# Nanobody substitutions against a Chitinophagaceae protein

The target is a carboxypeptidase-like regulatory domain-containing protein from Chitinophagaceae.

Target sequence: MQNKQLLFVLLILFFSSRGIAQADSRTLTGIVTTEHGTPIEGVSVQIKGKRYFSGSQADGIYYIPVKESDSVLVFRYAGYNTQEVKITGEREYNISLRKKTPQFASSFR

Starting nanobody, numbered sequentially along the chain: DVQLVESGGGLVQPGGSLRLSCAASESVMSLDHMAWYRQGPGEQRELVAVITSSGRKFYADSVKGRFTISRDNAKNMVYLLMSNLRPEDTAVYYCNRRPEEPWGQGTQVTVSS

Backbone model:
């Protein structure tokens, strides 16, 4: 009797904690492309100041869970300028990345 | 959960047109992005087109200006209108909601004179 009630209480508390955590987050999505609209796979999508990140998939689409306290997404891809985007309450954020200008030699001429 | 069935493929002459269809088994299509891919003989599967949940359209460089992706959420359908077809467009075409989900059988498009 006592062990069954303790287990039931723990299950209720466990579900309540999960429900609270779920209510505190939402998933943002969108596509990452070149300046010409070509989708890019493998772009890192990260909440600024946090270690957690997601990536763009083969279609350029990404999904990233965010909390109400999160304010900026950071998009990184090798050879392209990093983009920061404010989170404004929308669900879909479509990002164009611009290639970096190559810098191979600063004073050869 | 969601099953996607491609159809509308066939044999067509160069310069011709063809419309592919992707039917979903559930109405979740209206809340997600959809994409078309293709795989030619001995090739890796490549992205062709994307339509986002908000209706924005994006294309691979090889098909820009010739292909149009569209959707009809009321019918749970996604379409690929292919115009000015070339022999290099010959492939099995697939639709997918998310690339990590199981792929369907696809529909064969053959462009040959």
């Amino acid at each position: 009797m006592q062990n069954k009630q303790l287990l039931f209480v723990l299950l209720i508390l466990f579900f309540s904690s999960r429900g609270i955590a779920q209510a505190d987050s939402r998933t943002l999505t969108g596509i990452v492309t070149t300046e010409h609209g070509t989708p890019i796979e493998g772009v890192s999508v990260q909440i600024k100041g946090k270690r957690y990140f997601s990536g763009s998939q083969a279609d350029g689409i990404y999904y990233i869970p965010v909390k109400e306290s999160d304010s900026v997404l950071v998009f990184r891809y090798a050879g392209y300028n990093t983009q920061e985007v404010k989170i404004t309450g929308e669900r879909e954020y479509n990002i164009s990345l611009r290639k970096k200008t190559p810098q191979f030699a600063s004073s050869f001429r | 959960d969601v099953q996607l069935v491609e159809s509308g493929g066939g044999l067509v002459q160069p310069g011709g047109s063809l419309r592919l269809s992707c039917a979903a088994s559930e109405s979740v299509m209206s809340l997600d992005h959809m994409a078309w891919y293709r795989q030619g003989p001995g090739e890796q599967r490549e992205l062709v087109a994307v339509i986002t949940s908000s209706g924005r359209k994006f294309y691979a460089d090889s098909v820009k200006g010739r292909f149009t992706i569209s959707r009809d959420n009321a019918k749970n359908m996604v379409y690929l209108l292919m115009s000015n077809l070339r022999p290099e467009d010959t492939a099995v075409y697939y639709c997918n909601r998310r690339p990590e989900e199981p792929w369907g059988q696809g529909t064969q498009v053959t462009v040959s004179s």

All structures and binding effects here are model predictions, and none should be taken as an experimental finding.

## CDR2 and the adjoining loops

The first mutant of the nanobody is S54K/Y59H/R97K. In CDR2, S54 hydrogen-bonds to the target's E92 through both backbone and side chain. Y59 only grazes target G37, T38 and P39, and R97 in CDR3 grazes target D59. Does this mutant hold on as well as its parent, the best design so far?

Prediction: No, far less well. No reliable pose emerges. Losing the serine hydroxyl may contribute, but the three substitutions cannot be separated.

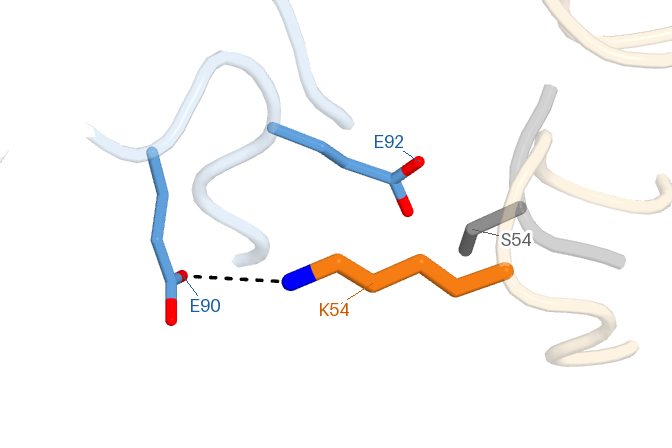
S54K beside target E90 and E92, with the old side chain in gray, the new one in orange and target residues in blue. Dashes in these pictures mark polar contacts in a single prediction; the text follows the consensus of the predictions, so the two can differ.

In CDR2, F58 lies against the target's I31, T33, G37 and P39. Is F58Y a stronger or weaker binder than the parent?

Prediction: Neither, about on par. Tyrosine covers the same patch, suggesting that the ring does the work and the hydroxyl adds little. The parent stays.

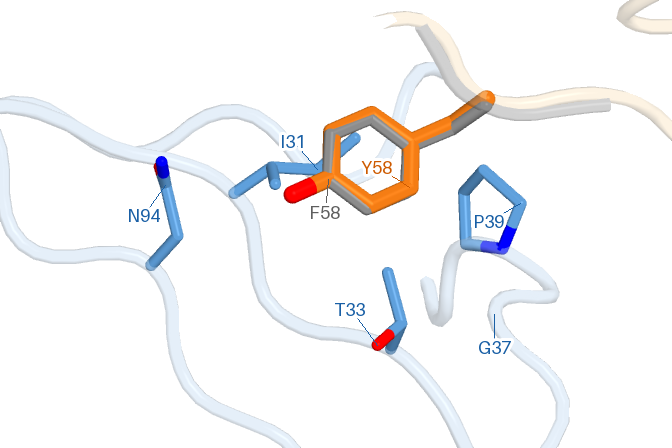
F58Y with target I31, T33, G37 and P39.

S53, also in CDR2, hydrogen-bonds to target E92. What should we expect from S53N?

Prediction: Probably much diminished binding, with no convincing pose. Asparagine can donate hydrogen bonds too, but its longer side chain may not place the donor where the carboxylate needs it.

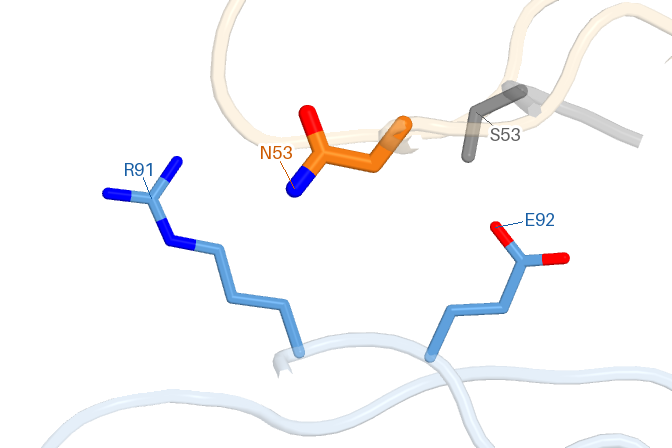
S53N with target R91 and E92.

Next door, T52 both hydrogen-bonds to target E92 and packs against it. Should we prioritize T52K?

Prediction: No, binding falls steeply. The nanobody adopts a different pose, in which K52 has no lasting target contact. Lysine complements glutamate in charge, but this site seems to need a short hydroxyl-bearing side chain.

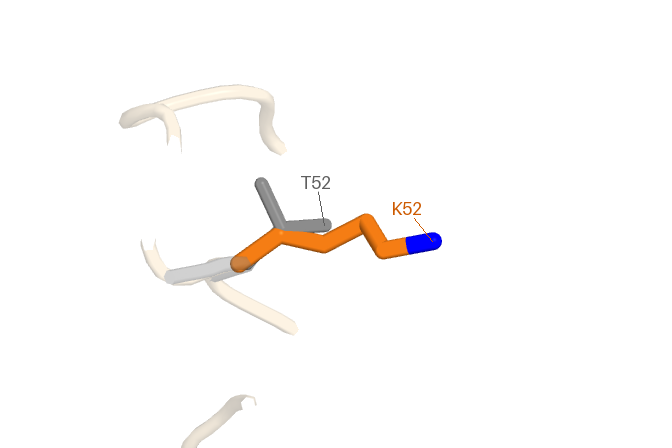
T52K, with the old binder laid onto the new pose and no target residue near enough to draw.

T52N/S54R/R97P replaces two of the nanobody's hydrogen-bond partners for target E92, along with the arginine that brushes target D59. Does it keep the parent's grip?

Prediction: No, it holds far less well, and no dependable pose is found. The missing hydroxyls are plausible causes, though proline could also distort the base of CDR3.

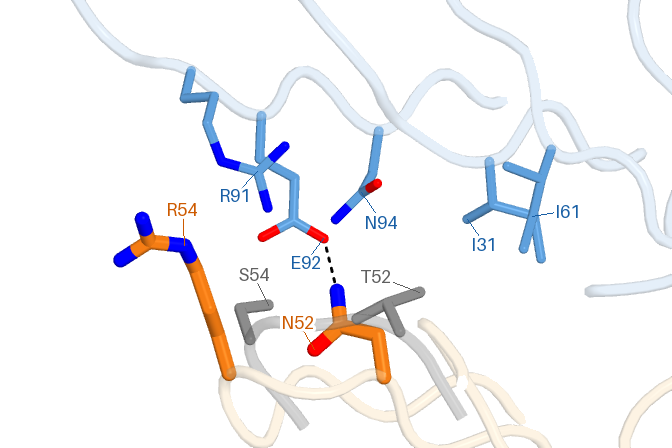
T52N and S54R with target I31, I61, R91, E92 and N94.

S53P puts proline in place of a serine that hydrogen-bonds to target E92. Is it stronger or weaker than the parent?

Prediction: Much weaker, without a settled pose. Proline has neither a hydroxyl nor a backbone NH to offer glutamate, and it may also bend the loop unfavorably.

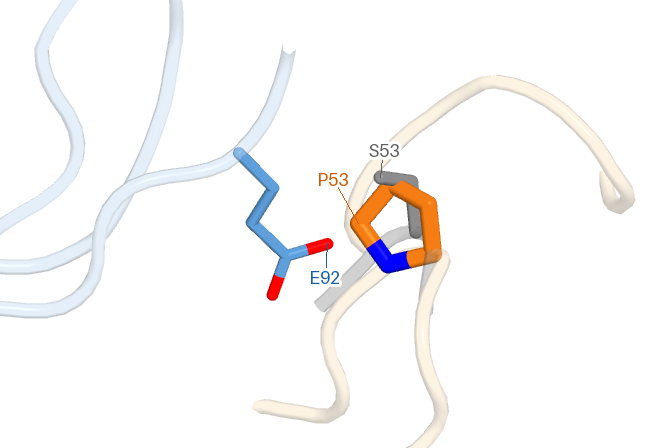
S53P beside target E92.

## CDR1 and the CDR2 turn

A35, at the end of CDR1, sits just within reach of target D59. What is the expected outcome of A35H?

Prediction: Probably a large loss of binding. The complex has no reliable pose. An imidazole ring may simply be too large for the space that alanine's methyl group occupies.

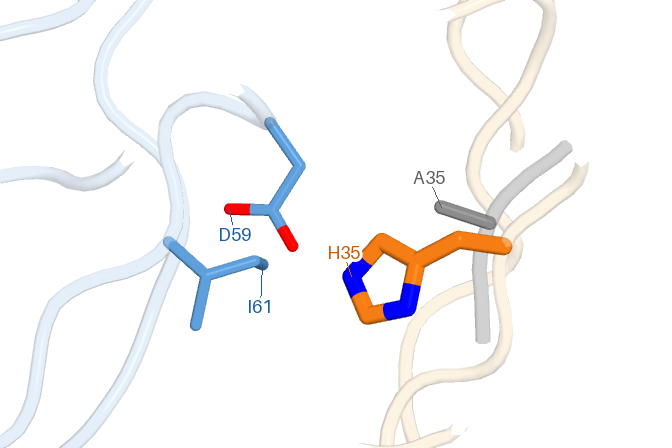
A35H with target D59 and I61.

D32 in CDR1 hydrogen-bonds to target Y63, while S53 and S54 bond to target E92. Is D32L/S53K/S54H worth prioritizing?

Prediction: No, binding drops sharply and no clear pose results. Polar contacts at two sites are disturbed together, so no single substitution can be blamed.

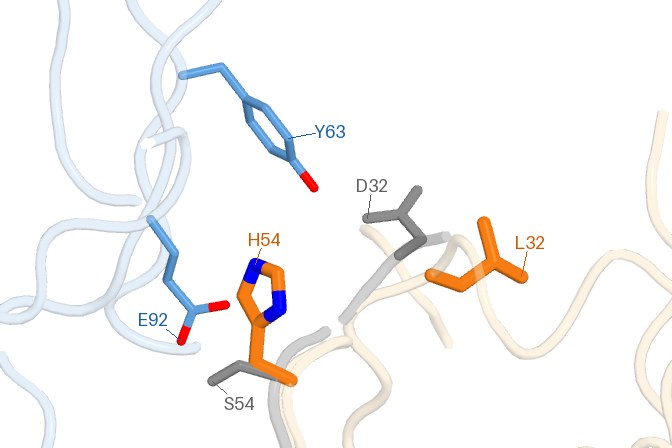
S54H and D32L with target Y63 and E92, the mutant laid onto the earlier design's pose.

S54G removes the side chain of a residue that engages target E92 with both hydroxyl and backbone. Does it hold on as well as the parent?

Prediction: No, less well. G54 keeps the backbone hydrogen bond, and T52 gains packing on target I31, but the side-chain bond is gone. The hydroxyl appears to matter in its own right, although glycine may also loosen the turn.

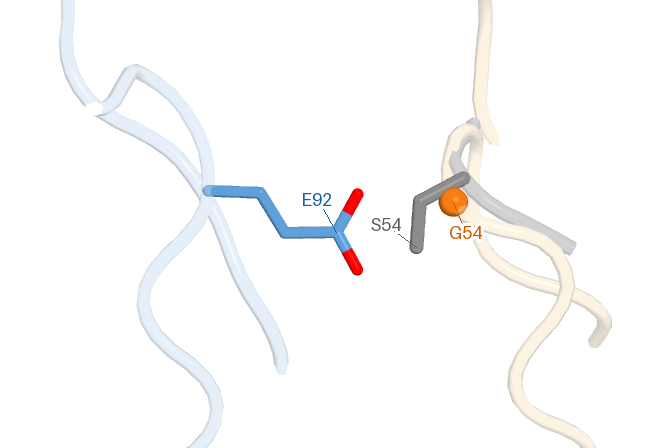
S54G beside target E92.

Now consider M29F/R56K/F58Y. M29 in CDR1 has no steady contact, R56 in CDR2 skims target E92 and N94, and F58 covers target I31, T33, G37 and P39. Is this mutant stronger or weaker?

Prediction: Stronger, and it becomes the parent. Each new residue touches essentially what the old one did, so their contacts do not explain the gain. F58Y alone was neutral, which points toward the other substitutions or the combination.

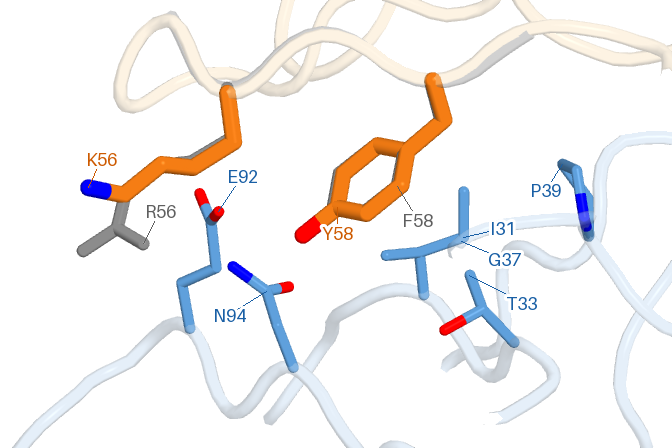
F58Y and R56K with target I31, T33, G37, P39, E92 and N94.

## Around target R91 and E92

In this parent, the nanobody's S53 hydrogen-bonds to target R91 as well as E92. What do we expect of S53N here?

Prediction: Probably diminished binding, though less severely than before. N53 loses its bonds and merely brushes E92. A compact hydroxyl, able both to donate and to accept, seems better placed to serve this pair than an amide.

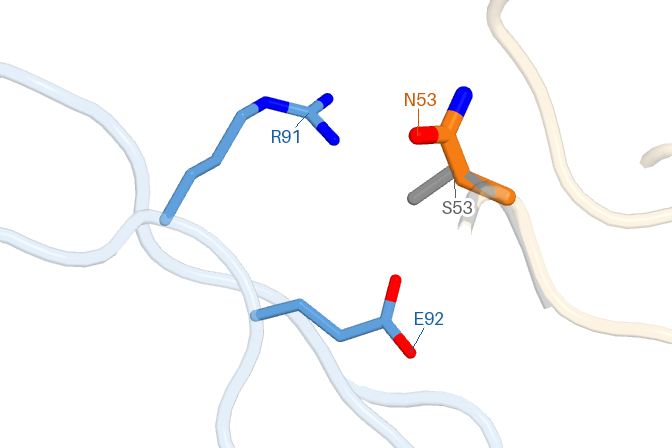
S53N near target R91 and E92.

S53Y/Y58F/R98D changes that same serine, the ring over the target's I31 patch, and a CDR3 arginine that now only grazes target Y63. Should we prioritize it?

Prediction: No, binding falls a long way. Y53 barely reaches E92, F58 keeps the same packing, D98 skims target Q57, and T52 gains packing on E92. Since the ring swap was neutral earlier, the lost serine bonds and the charge reversal are the likelier causes.

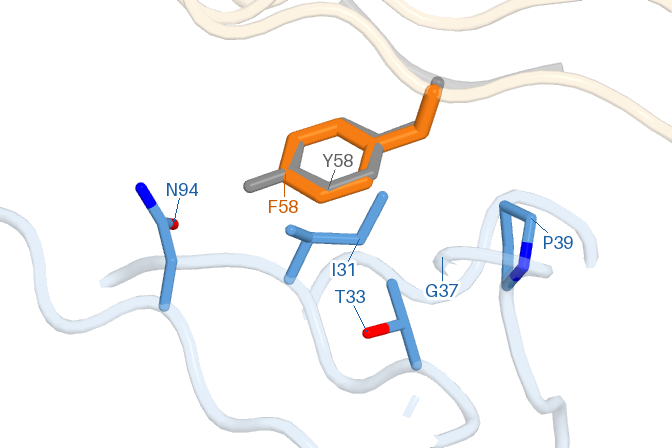
Y58F with target I31, T33, G37 and P39.

S54 still bonds to target E92 through backbone and hydroxyl. Does S54R alone hold on as well as the parent?

Prediction: No, it holds on less well. R54 keeps the backbone bond, packs against E92 and even forms a salt bridge with target E90. A flexible, probably exposed ion pair apparently does not repay the loss of the hydroxyl bond, which glycine also lacked.

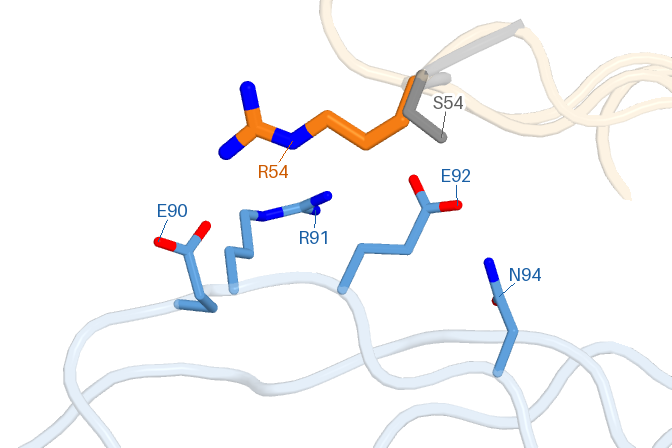
S54R with target E90, R91, E92 and N94.

## The target's strand surface and its edges

In the parent, D32 lightly touches target Y63, V50 in CDR2 packs on target I31, D59 and I61, and Y58 covers the patch from target I31 to P39. Is D32W/V50Y/Y58N stronger or weaker?

Prediction: Much weaker, with no trustworthy pose. Tyrosine may overcrowd the valine's site while asparagine gives up the ring's broad contact, but neither effect is isolated.

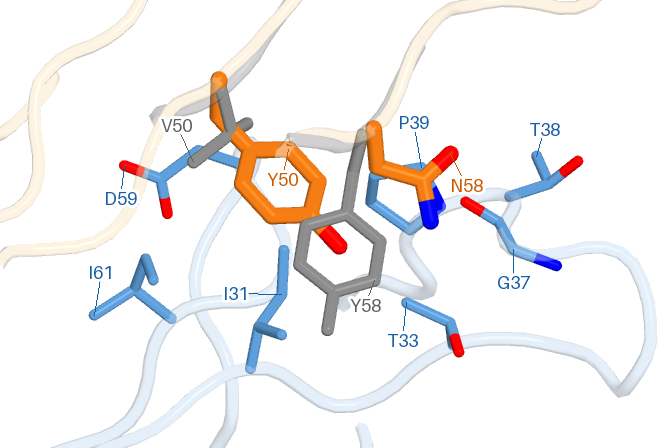
V50Y and Y58N with target I31, T33, G37, P39, D59 and I61, the mutant laid onto the earlier design's pose.

H33 in CDR1 hydrogen-bonds to target T29 and rests against target I61 and Y63. What is the likely outcome of H33E?

Prediction: Probably greatly diminished binding, and no pose is well defined. Glutamate lacks histidine's flat packing surface, and its negative charge may suit neither the nonpolar I61 nor the target's nearby D59 and E92.

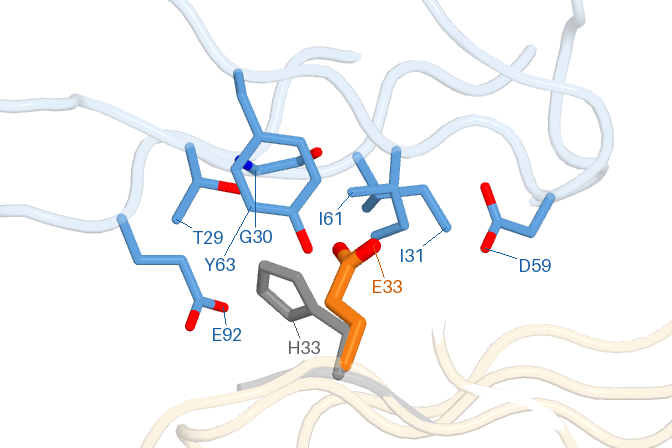
H33E with target T29, D59, I61, Y63 and E92, the mutant laid onto the earlier design's pose.

L31, also in CDR1, makes no sustained contact with the target. Does L31G deserve priority?

Prediction: Yes, binding rises, and this mutant becomes the parent. The backbone of G31 now hydrogen-bonds to target R91. Glycine probably lets the loop take a shape that leucine disfavors, turning its backbone toward the arginine.

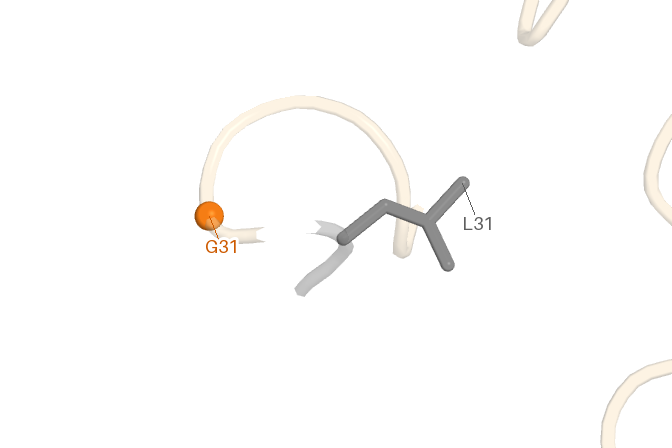
L31G, with no target residue close enough to be drawn.

G31D/S53P/E100R alters that glycine, the serine bonded to target R91 and E92, and a CDR3 glutamate with no steady contact. Does it hold on as well as the parent?

Prediction: No, far less well. D31 loses touch with the target, P53 only grazes E92, and R100 only grazes target D59. The nanobody's R98 gains a salt bridge to D59, while H33 and T52 add packing on target G30 and E92, respectively. However, V50 comes away from D59, and P99 from target Q57. S53P was already damaging alone, so it probably contributes here.

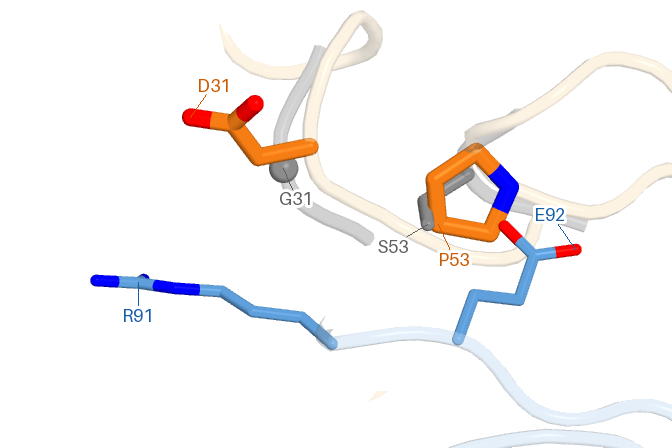
S53P and G31D with target R91 and E92.

V50 nestles against target I31, D59 and I61, Y59 skims target G37 to P39, and R98 again packs on target Y63. Is V50I/Y59L/R98F stronger or weaker than the parent?

Prediction: Far weaker, with no reliable pose. Even one extra carbon might crowd position 50, but the other two substitutions could equally be responsible.

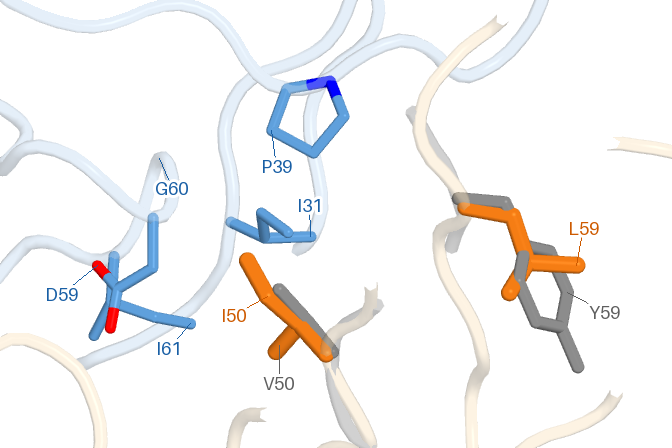
V50I and Y59L with target I31, P39, D59 and I61, the mutant laid onto the earlier design's pose.

With G31 in place, S53 still hydrogen-bonds to target R91 and E92. What should we expect from S53N on this parent?

Prediction: Probably diminished binding. Once more N53 hardly touches E92 and loses the serine's bonds, so the apparent preference for a small hydroxyl persists across parents.

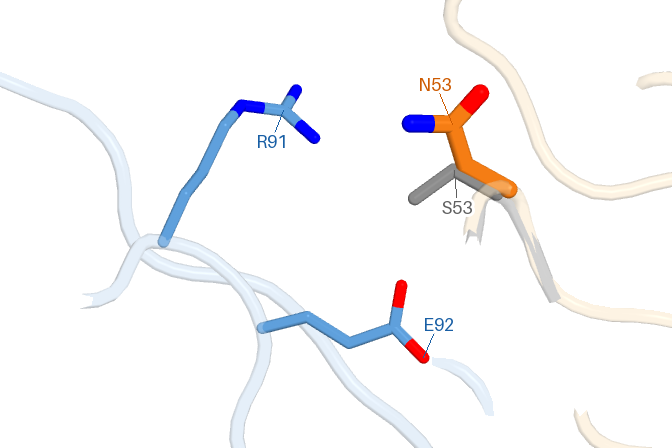
S53N alongside target R91 and E92.

## What the target wants from a binder

The best design overall carries M29F/L31G/R56K/F58Y. It has a confidently modelled interface and is predicted to bind far better than the starting nanobody.

Final sequence: DVQLVESGGGLVQPGGSLRLSCAASESVFSGDHMAWYRQGPGEQRELVAVITSSGKKYYADSVKGRFTISRDNAKNMVYLLMSNLRPEDTAVYYCNRRPEEPWGQGTQVTVSS

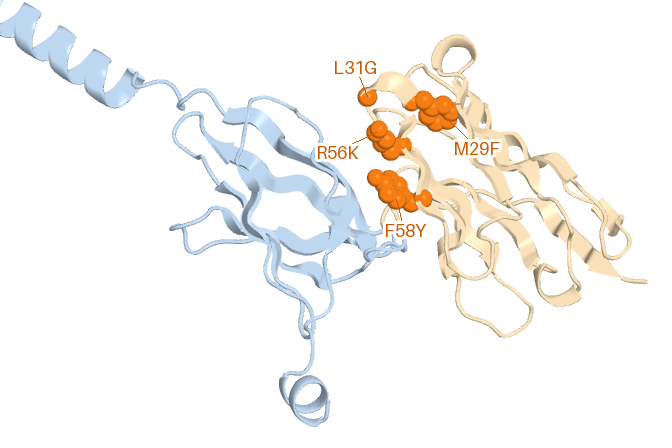
The whole final complex, with the target in pale blue, the binder in pale orange and side chains that differ from the start as orange spheres.

The predictions favor short hydroxyl-bearing side chains around target E92, supplied by the nanobody's T52, S53 and S54. Target R91 takes hydrogen bonds from S53 and the backbone of G31, where glycine is preferred to leucine.

On the target's strands, they favor histidine at binder position 33 against T29, I61 and Y63, and an aromatic ring at 58 over I31, T33, G37 and P39, with phenylalanine and tyrosine about equal. Small residues at 35 and 50 look safest, although V50 was never changed alone.

The nanobody's framework also contributes in the model, though these positions went untested: Y37 bonds to target D59, L47 packs on target P39 and D59, D61 bonds to target T38, and K64 to target H36 and T38. In CDR3, R98 lies on target Y63 and P99 on target Q57, A58 and D59.

The predictions argue against longer side chains at binder positions 52 to 54, even positive ones that seem to complement the target's glutamates. They also disfavor proline at 53, glycine at 54, glutamate at 33 and histidine at 35.